A lysine in a proline-rich loop, with helices alongside, marks the binding site on our target, a tail fiber assembly-like protein from Enterobacterales.

Target sequence: MKDEAAETAARLREAEGTKSRLLQMASGKIAPLQDAVDLGLATDEEKSQLAEWKKYRVLVNRVDTSTAPKIDWPKKPEQPRTL

Starting nanobody: QVQLVESGGGLVQPGGSLRLSCVASGFTFSYDVEYLMGWFRQAPGKEREGLSRIDPIDPSDTSYSDSVKGRFTISRDNAKNTVYLQMNSLKPEDTAVYYCARQPFGAVKPSSDFYWGQGTQVTVSS

Predicted starting complex, target first:
Amino acid sequence: MKDEAAETAARLREAEGTKSRLLQMASGKIAPLQDAVDLGLATDEEKSQLAEWKKYRVLVNRVDTSTAPKIDWPKKPEQPRTL
Amino acid sequence: QVQLVESGGGLVQPGGSLRLSCVASGFTFSYDVEYLMGWFRQAPGKEREGLSRIDPIDPSDTSYSDSVKGRFTISRDNAKNTVYLQMNSLKPEDTAVYYCARQPFGAVKPSSDFYWGQGTQVTVSS
């Protein structure tokens, strides 16, 4: 059992880093949408996007990183349209 | 500094296939979760059009334009910091310069926040 523990710890750190970055991104998407809703300025699309990003953040927060590297990351709410 | 280098273009007959590669440097594709990698093309006299994009974390989170859906497949190899475009059933109207791009998540059109490669020529002709 040479470095199996070190490899496992590295994969866990990578997964934890990914989870943290995804949560930060989701929070950044949510903040301006939430402001628009709070001020009564949100469009129907913005309200829908807010709900989808909040759902995404909940799901990412629930990810069990101990299963690294085999993790089913939640899909991001918005996908780029074909330009 | 961010650099993107496309390769794999060339001359091919209608119905043929090509596989494009885009090697990135100056950033790690899988680390920068706020960006997507995508493929664009520009035919002579036309605006640059988006073809496909891929998520840095979930390789199944992809999208395609209607013009290439079912014929082109985007993929990635994070260990090589490389994105691919497999192009099948090529048609003369696919003739263009193909560009790899790093784009902000949620972008709907090209902007100054995009990083571009120099492009690779694909020519589909009898």

All structures and binding effects here are computed estimates awaiting experimental confirmation. Numbering runs sequentially along each chain, without an antibody scheme. Each candidate makes swaps in the incumbent, the best binder so far, and residues belong to the binder unless assigned to the target.

Q: D55 in CDR2 forms a salt bridge with target K76. What is the expected outcome of D55Q?

A: Binding is likely much impaired, and no reliable bound structure emerges. Glutamine is polar but neutral, so the lost charge pairing is the probable cause.

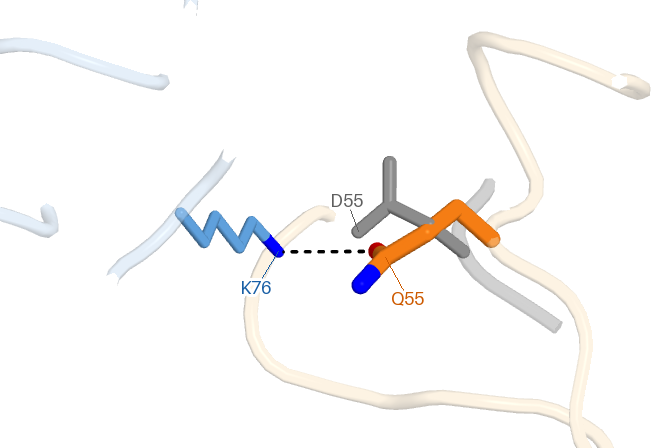
D55Q beside target K76, with the old side chain gray, the new one orange and target residues blue. Here and below, any dashes link polar atoms that lie close in one sampled model; the discussion ignores those that don't recur across predictions.

Q: Does E34R+D55S+P110N make the binder stickier? E34 in CDR1 rests on target M25, D55 pairs with target K76, and P110 in CDR3 has no stable contact.

A: No, it is predicted to be far less sticky, with no dependable pose. Losing the salt bridge again may be enough, though the other swaps could contribute.

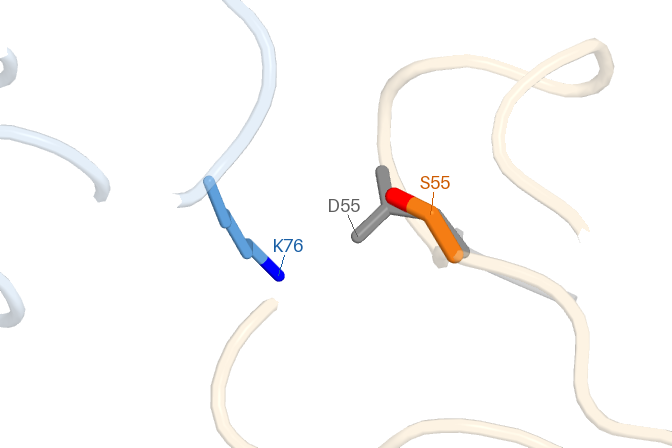
D55S near target K76, with the variant laid onto the earlier design's pose.

Q: I57 in CDR2 lies against target T18 and W73. Would I57K bind better or worse?

A: Far worse, by prediction, and its placement is uncertain. A charged side chain probably suits this largely nonpolar patch poorly.

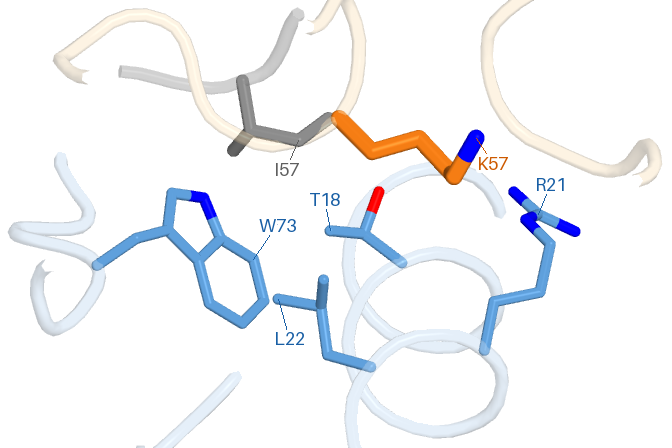
I57K among target T18, R21, L22 and W73.

Q: Can L36W+I57F out-bind the incumbent? L36 in CDR1 makes no consistent contact, while I57 meets target T18 and W73.

A: No, it is expected to fall short. Both swaps add bulk and may cause crowding, but without a trustworthy pose or separate tests, the blame cannot be divided.

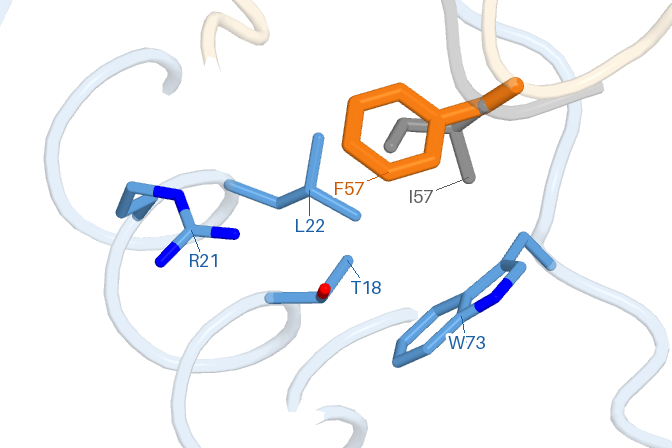
I57F among target T18, R21, L22 and W73.

Q: V33 in CDR1 nestles against target R21, L22 and M25, and its backbone hydrogen-bonds to target K76. Which way would binding move with V33I?

A: Sharply downward, most likely. No convincing complex forms in the prediction, suggesting that this spot has little room for even one more carbon.

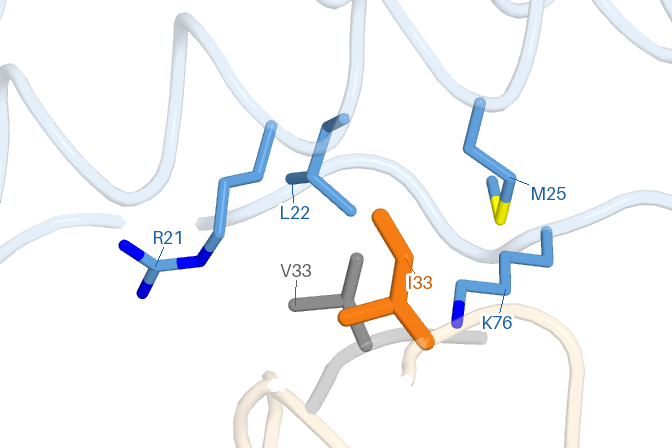
V33I with target R21, L22, M25 and K76.

Q: What should we expect from P56L+I57V in CDR2? P56 grazes target K76, and I57 leans on target T18 and W73.

A: Binding is likely improved, and this becomes the incumbent. V57 keeps both contacts and adds target L22, while L56 has no steady partner. The smaller valine may fit better, or removing proline may relax the loop.

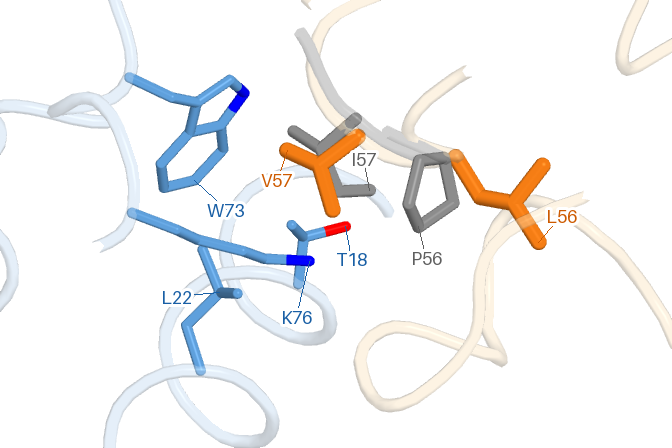
P56L+I57V with target T18, L22, W73 and K76.

Q: E34 sits against target M25. Does E34D make the binder stickier?

A: No, it is modelled as about equally sticky, so E34 stays. Aspartate still reaches target M25, and D61 now meets target K75. Either acid's length seems adequate.

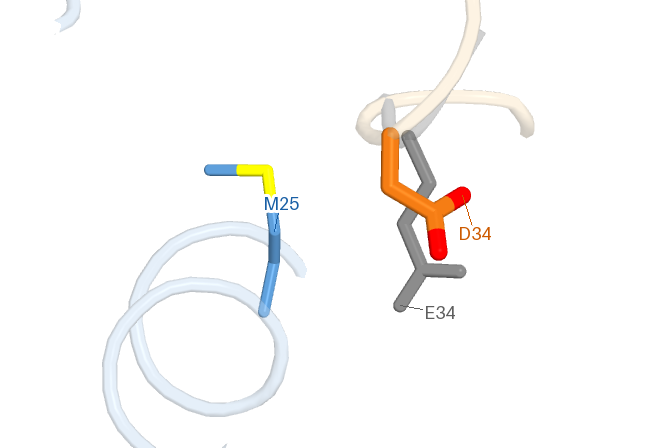
E34D beside target M25.

Q: F105 in CDR3 contacts target W53, K76 and Q79. Would F105W bind better or worse?

A: Better, as computed, and the swap is kept. W105 spans target M25, K29, W53, P77 and Q79, probably because its larger ring covers more surface between helices and loop. Target Q79 also gains a contact with R53 and a hydrogen bond with the G106 backbone.

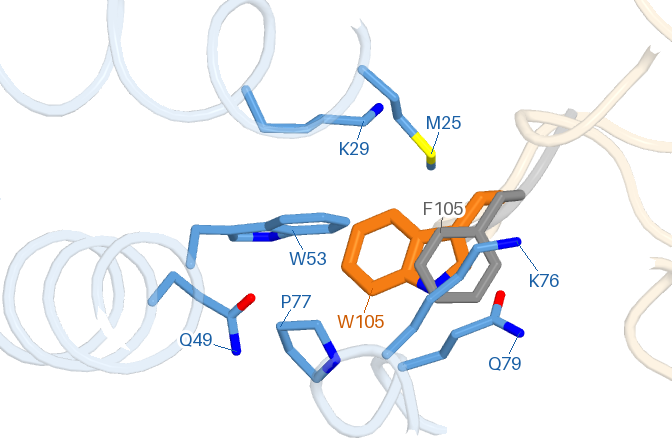
F105W amid target M25, K29, Q49, W53, K76, P77 and Q79.

Q: L36 now brushes target Q79. Can L36S out-bind the incumbent?

A: No, its predicted binding is weaker. S36 has no lasting contact, W105 trades target M25 and K29 for K76, and R53 leaves target T82. Leucine may help position its neighbors.

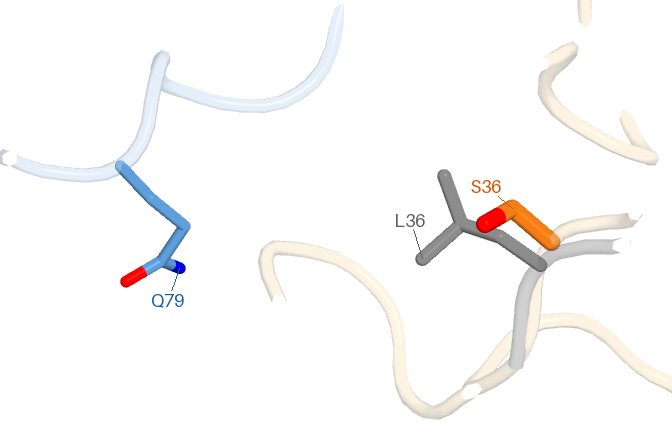
L36S near target Q79.

Q: Where would binding go with Y31W+V33D+S60E? Y31 in CDR1 lies on target R21, V33 touches target R21 and L22 and bonds to K76, and S60 in CDR2 skims target K75.

A: Far downward, most likely, with no reliable pose. Putting a charge in valine's snug, nonpolar seat is a plausible cause, though it is not tested alone.

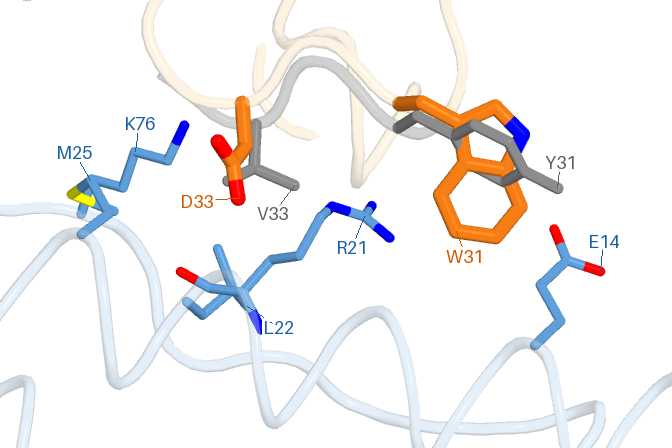
Y31W+V33D with target E14, R21, L22, M25 and K76.

Q: Y31 both rests on target R21 and hydrogen-bonds to it through the backbone. What outcome is expected for Y31E?

A: Binding is likely comparable, and the incumbent stays. E31 preserves both interactions, although R53 loses target T82. A backbone bond needs no particular side chain, which may explain the tolerance.

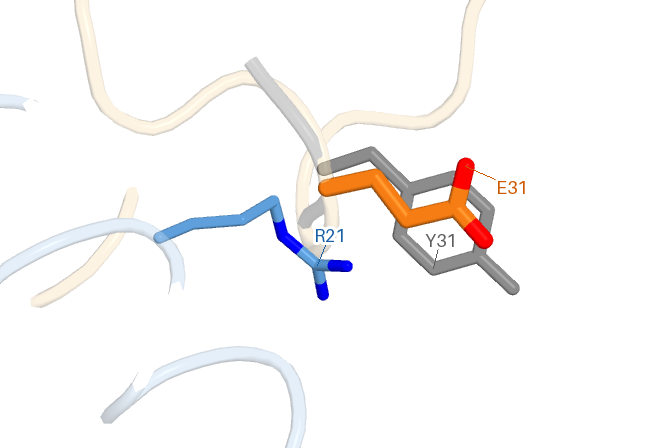
Y31E beside target R21.

Q: Does Y31W+R53T make the binder stickier? Y31 holds target R21, and R53 in CDR2 lies along target Q79 and T82.

A: No, predicted stickiness is about the same, and neither swap is kept. W31 retains the hold on target R21, while T53 only grazes target Q79. The arginine's contacts appear dispensable in this pairing.

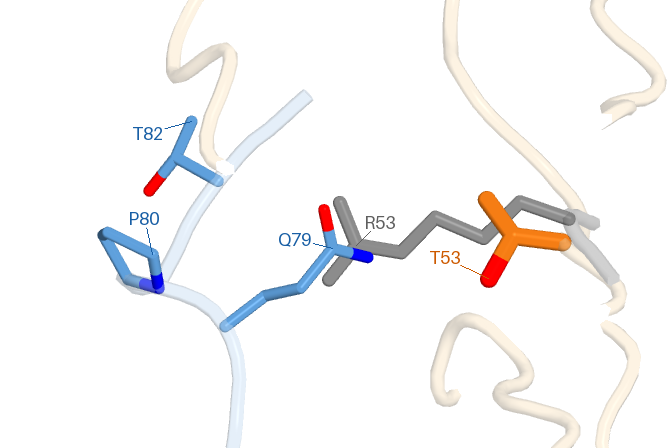
R53T near target Q79, P80 and T82.

Q: Would R53H+W105H+K109L bind better or worse? R53 meets target Q79 and T82, W105 covers target M25, K29, W53, P77 and Q79, and K109 in CDR3 has no regular partner.

A: Worse, by prediction. H105 hydrogen-bonds with target K29, P77 and Q79 but loses M25; H53 makes only glancing contact and L109 nothing steady. The new polar bonds may not repay the lost ring surface, though the swaps are not separated.

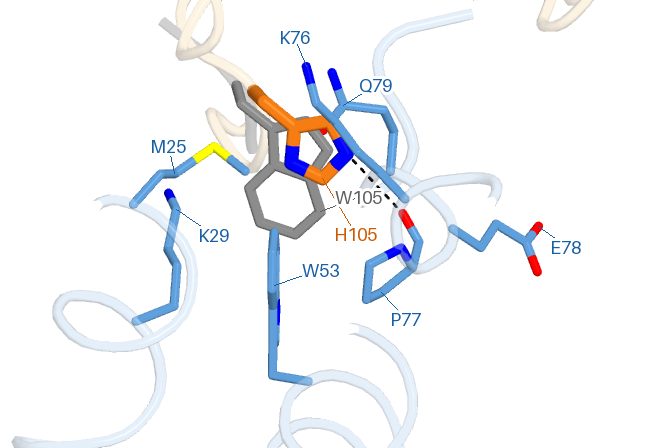
W105H amid target M25, K29, W53, K76, P77, E78 and Q79.

Q: L36 only just reaches target Q79. Can L36W alone out-bind the incumbent?

A: No, it is computed to fall far short. W36 finds no stable contact, R53 loses target Q79 and T82, and W105 exchanges target M25 for K76. The bulky double ring probably displaces its neighbors.

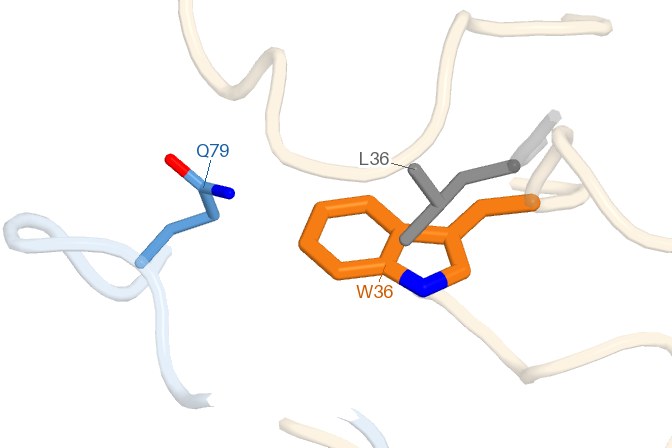
L36W near target Q79.

Q: S60 lightly touches target K75. If the incumbent acquires S60G, which way does binding move?

A: Probably nowhere, so S60 remains. Glycine gives up the faint contact, which apparently contributes little.

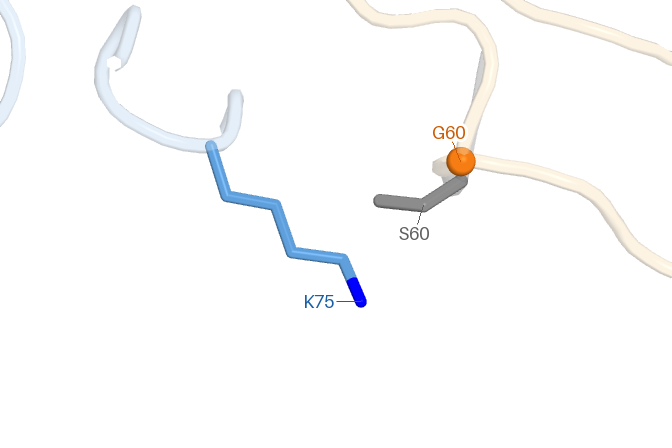
S60G near target K75.

Q: D58 in CDR2 forms a salt bridge with target K75. What is the expected effect of D58T?

A: Binding is likely improved, and T58 is carried forward. It hydrogen-bonds to the backbone of target W73 and P74, which may anchor the loop better than the charge pair does. W105 gains target K76 and a bond to the P77 backbone while losing M25 and K29, and R53 releases target T82.

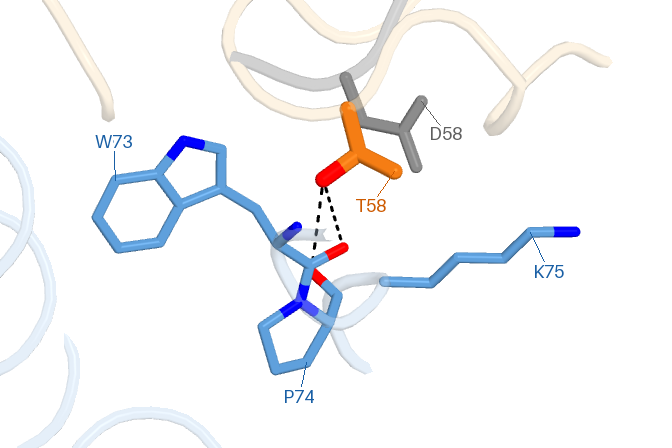
D58T with target W73, P74 and K75.

Q: Does S30N+V33I+G106L make the binder stickier? S30 in CDR1 skims target E14, T18 and R21, V33 sits against target R21, L22 and M25, and the backbone of G106 in CDR3 bonds to target Q79.

A: No, it is predicted to be far less sticky. N30 gains a backbone bond to target T18 and I33 keeps valine's contacts, but L106 merely touches target Q79. L36 and R53 lose that glutamine, and W105 loses its bond to target P77. V33I is suspect from its solo result, and G106L may also disturb CDR3.

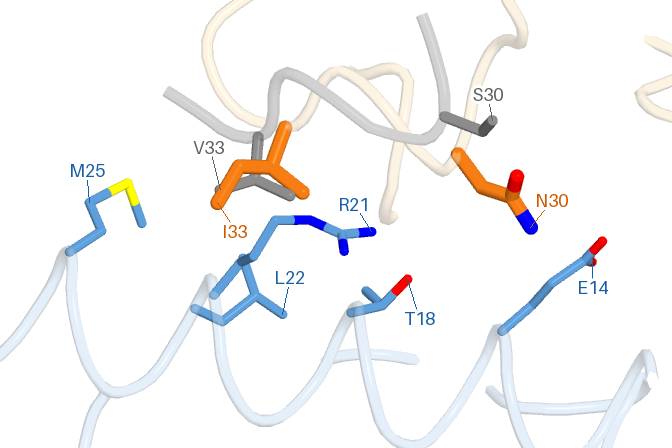
S30N+V33I with target E14, T18, R21, L22 and M25.

Q: Would L36K+R53D bind better or worse? Both old residues contact target Q79, and R53 also meets target L83 and bonds to the target's P80 backbone.

A: Worse, as modelled. K36 has no steady contact, D53 only brushes target T82 and L83, and W105 loses target P77. The new charges may unsettle the packing against this loop.

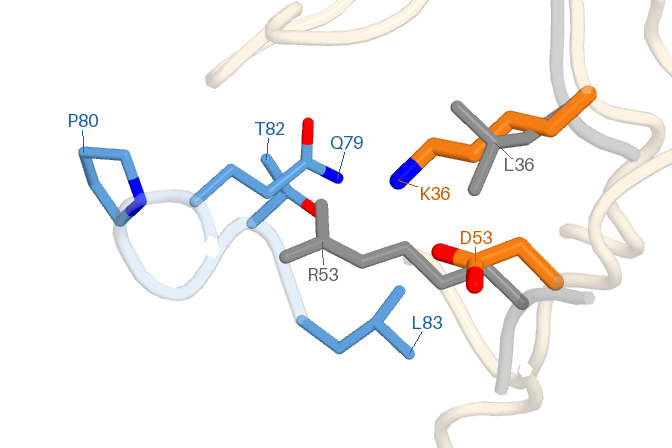
L36K+R53D with target Q79, P80, T82 and L83.

Q: Can Y31F+L36Y+P104A out-bind the incumbent? Y31 holds target R21, L36 rests on target Q79, and P104 in CDR3 grazes that same glutamine.

A: Yes, it is predicted to, and all three swaps are kept. Y36 reaches target K76 as well as Q79, while F31 and A104 preserve the old contacts. W105 adds target Q49 and E78, and R53 shifts its hydrogen bond from the backbone of target P80 to that of R81. Tyrosine may fill space that tryptophan overfills, but no swap can be credited alone.

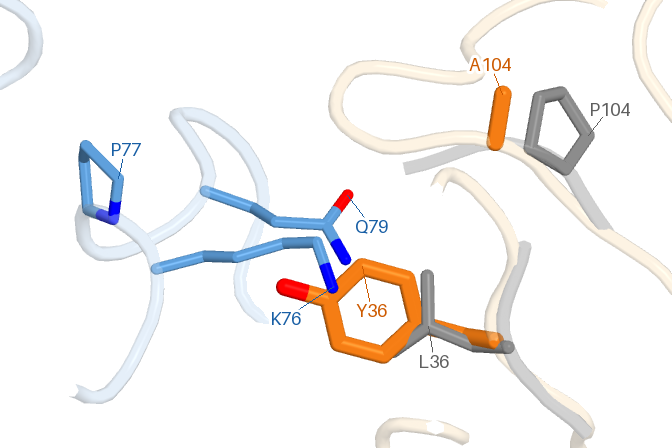
L36Y+P104A with target K76, P77 and Q79.

This last candidate is the best overall. It carries Y31F+L36Y+P56L+I57V+D58T+P104A+F105W and is predicted to bind far better than the start, with a confidently modelled interface.

Final sequence: QVQLVESGGGLVQPGGSLRLSCVASGFTFSFDVEYYMGWFRQAPGKEREGLSRIDLVTPSDTSYSDSVKGRFTISRDNAKNTVYLQMNSLKPEDTAVYYCARQAWGAVKPSSDFYWGQGTQVTVSS

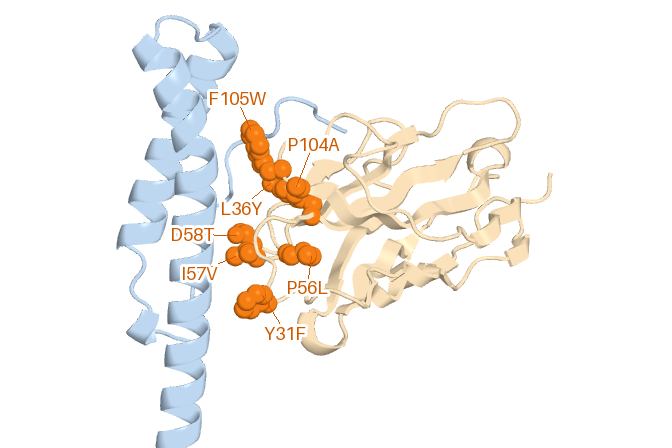
The whole final complex, with the target pale blue, the binder pale orange and side chains that differ from the start as orange spheres.

Against this target, the predictions favor an aspartate at binder position 55 to pair with target K76, a compact valine at 33 against target R21 and L22, and a tryptophan at 105 spread over target W53 and the loop from K76 to P80. They also favor threonine at 58, bonding to the target backbone. Valine at 57 by target L22 and W73, and tyrosine at 36 by target K76 and Q79, are supported only in combination with other swaps. R53 and G106 help hold the target around Q79, while positions 31 and 60 look tolerant and 34 accepts either acid.

The predictions argue against neutralizing 55, enlarging 33, placing lysine at 57, or putting serine or tryptophan at 36. With less certainty, they also discourage a charge at 33 or 36, a smaller polar ring at 105, and extra bulk at 57 or 106.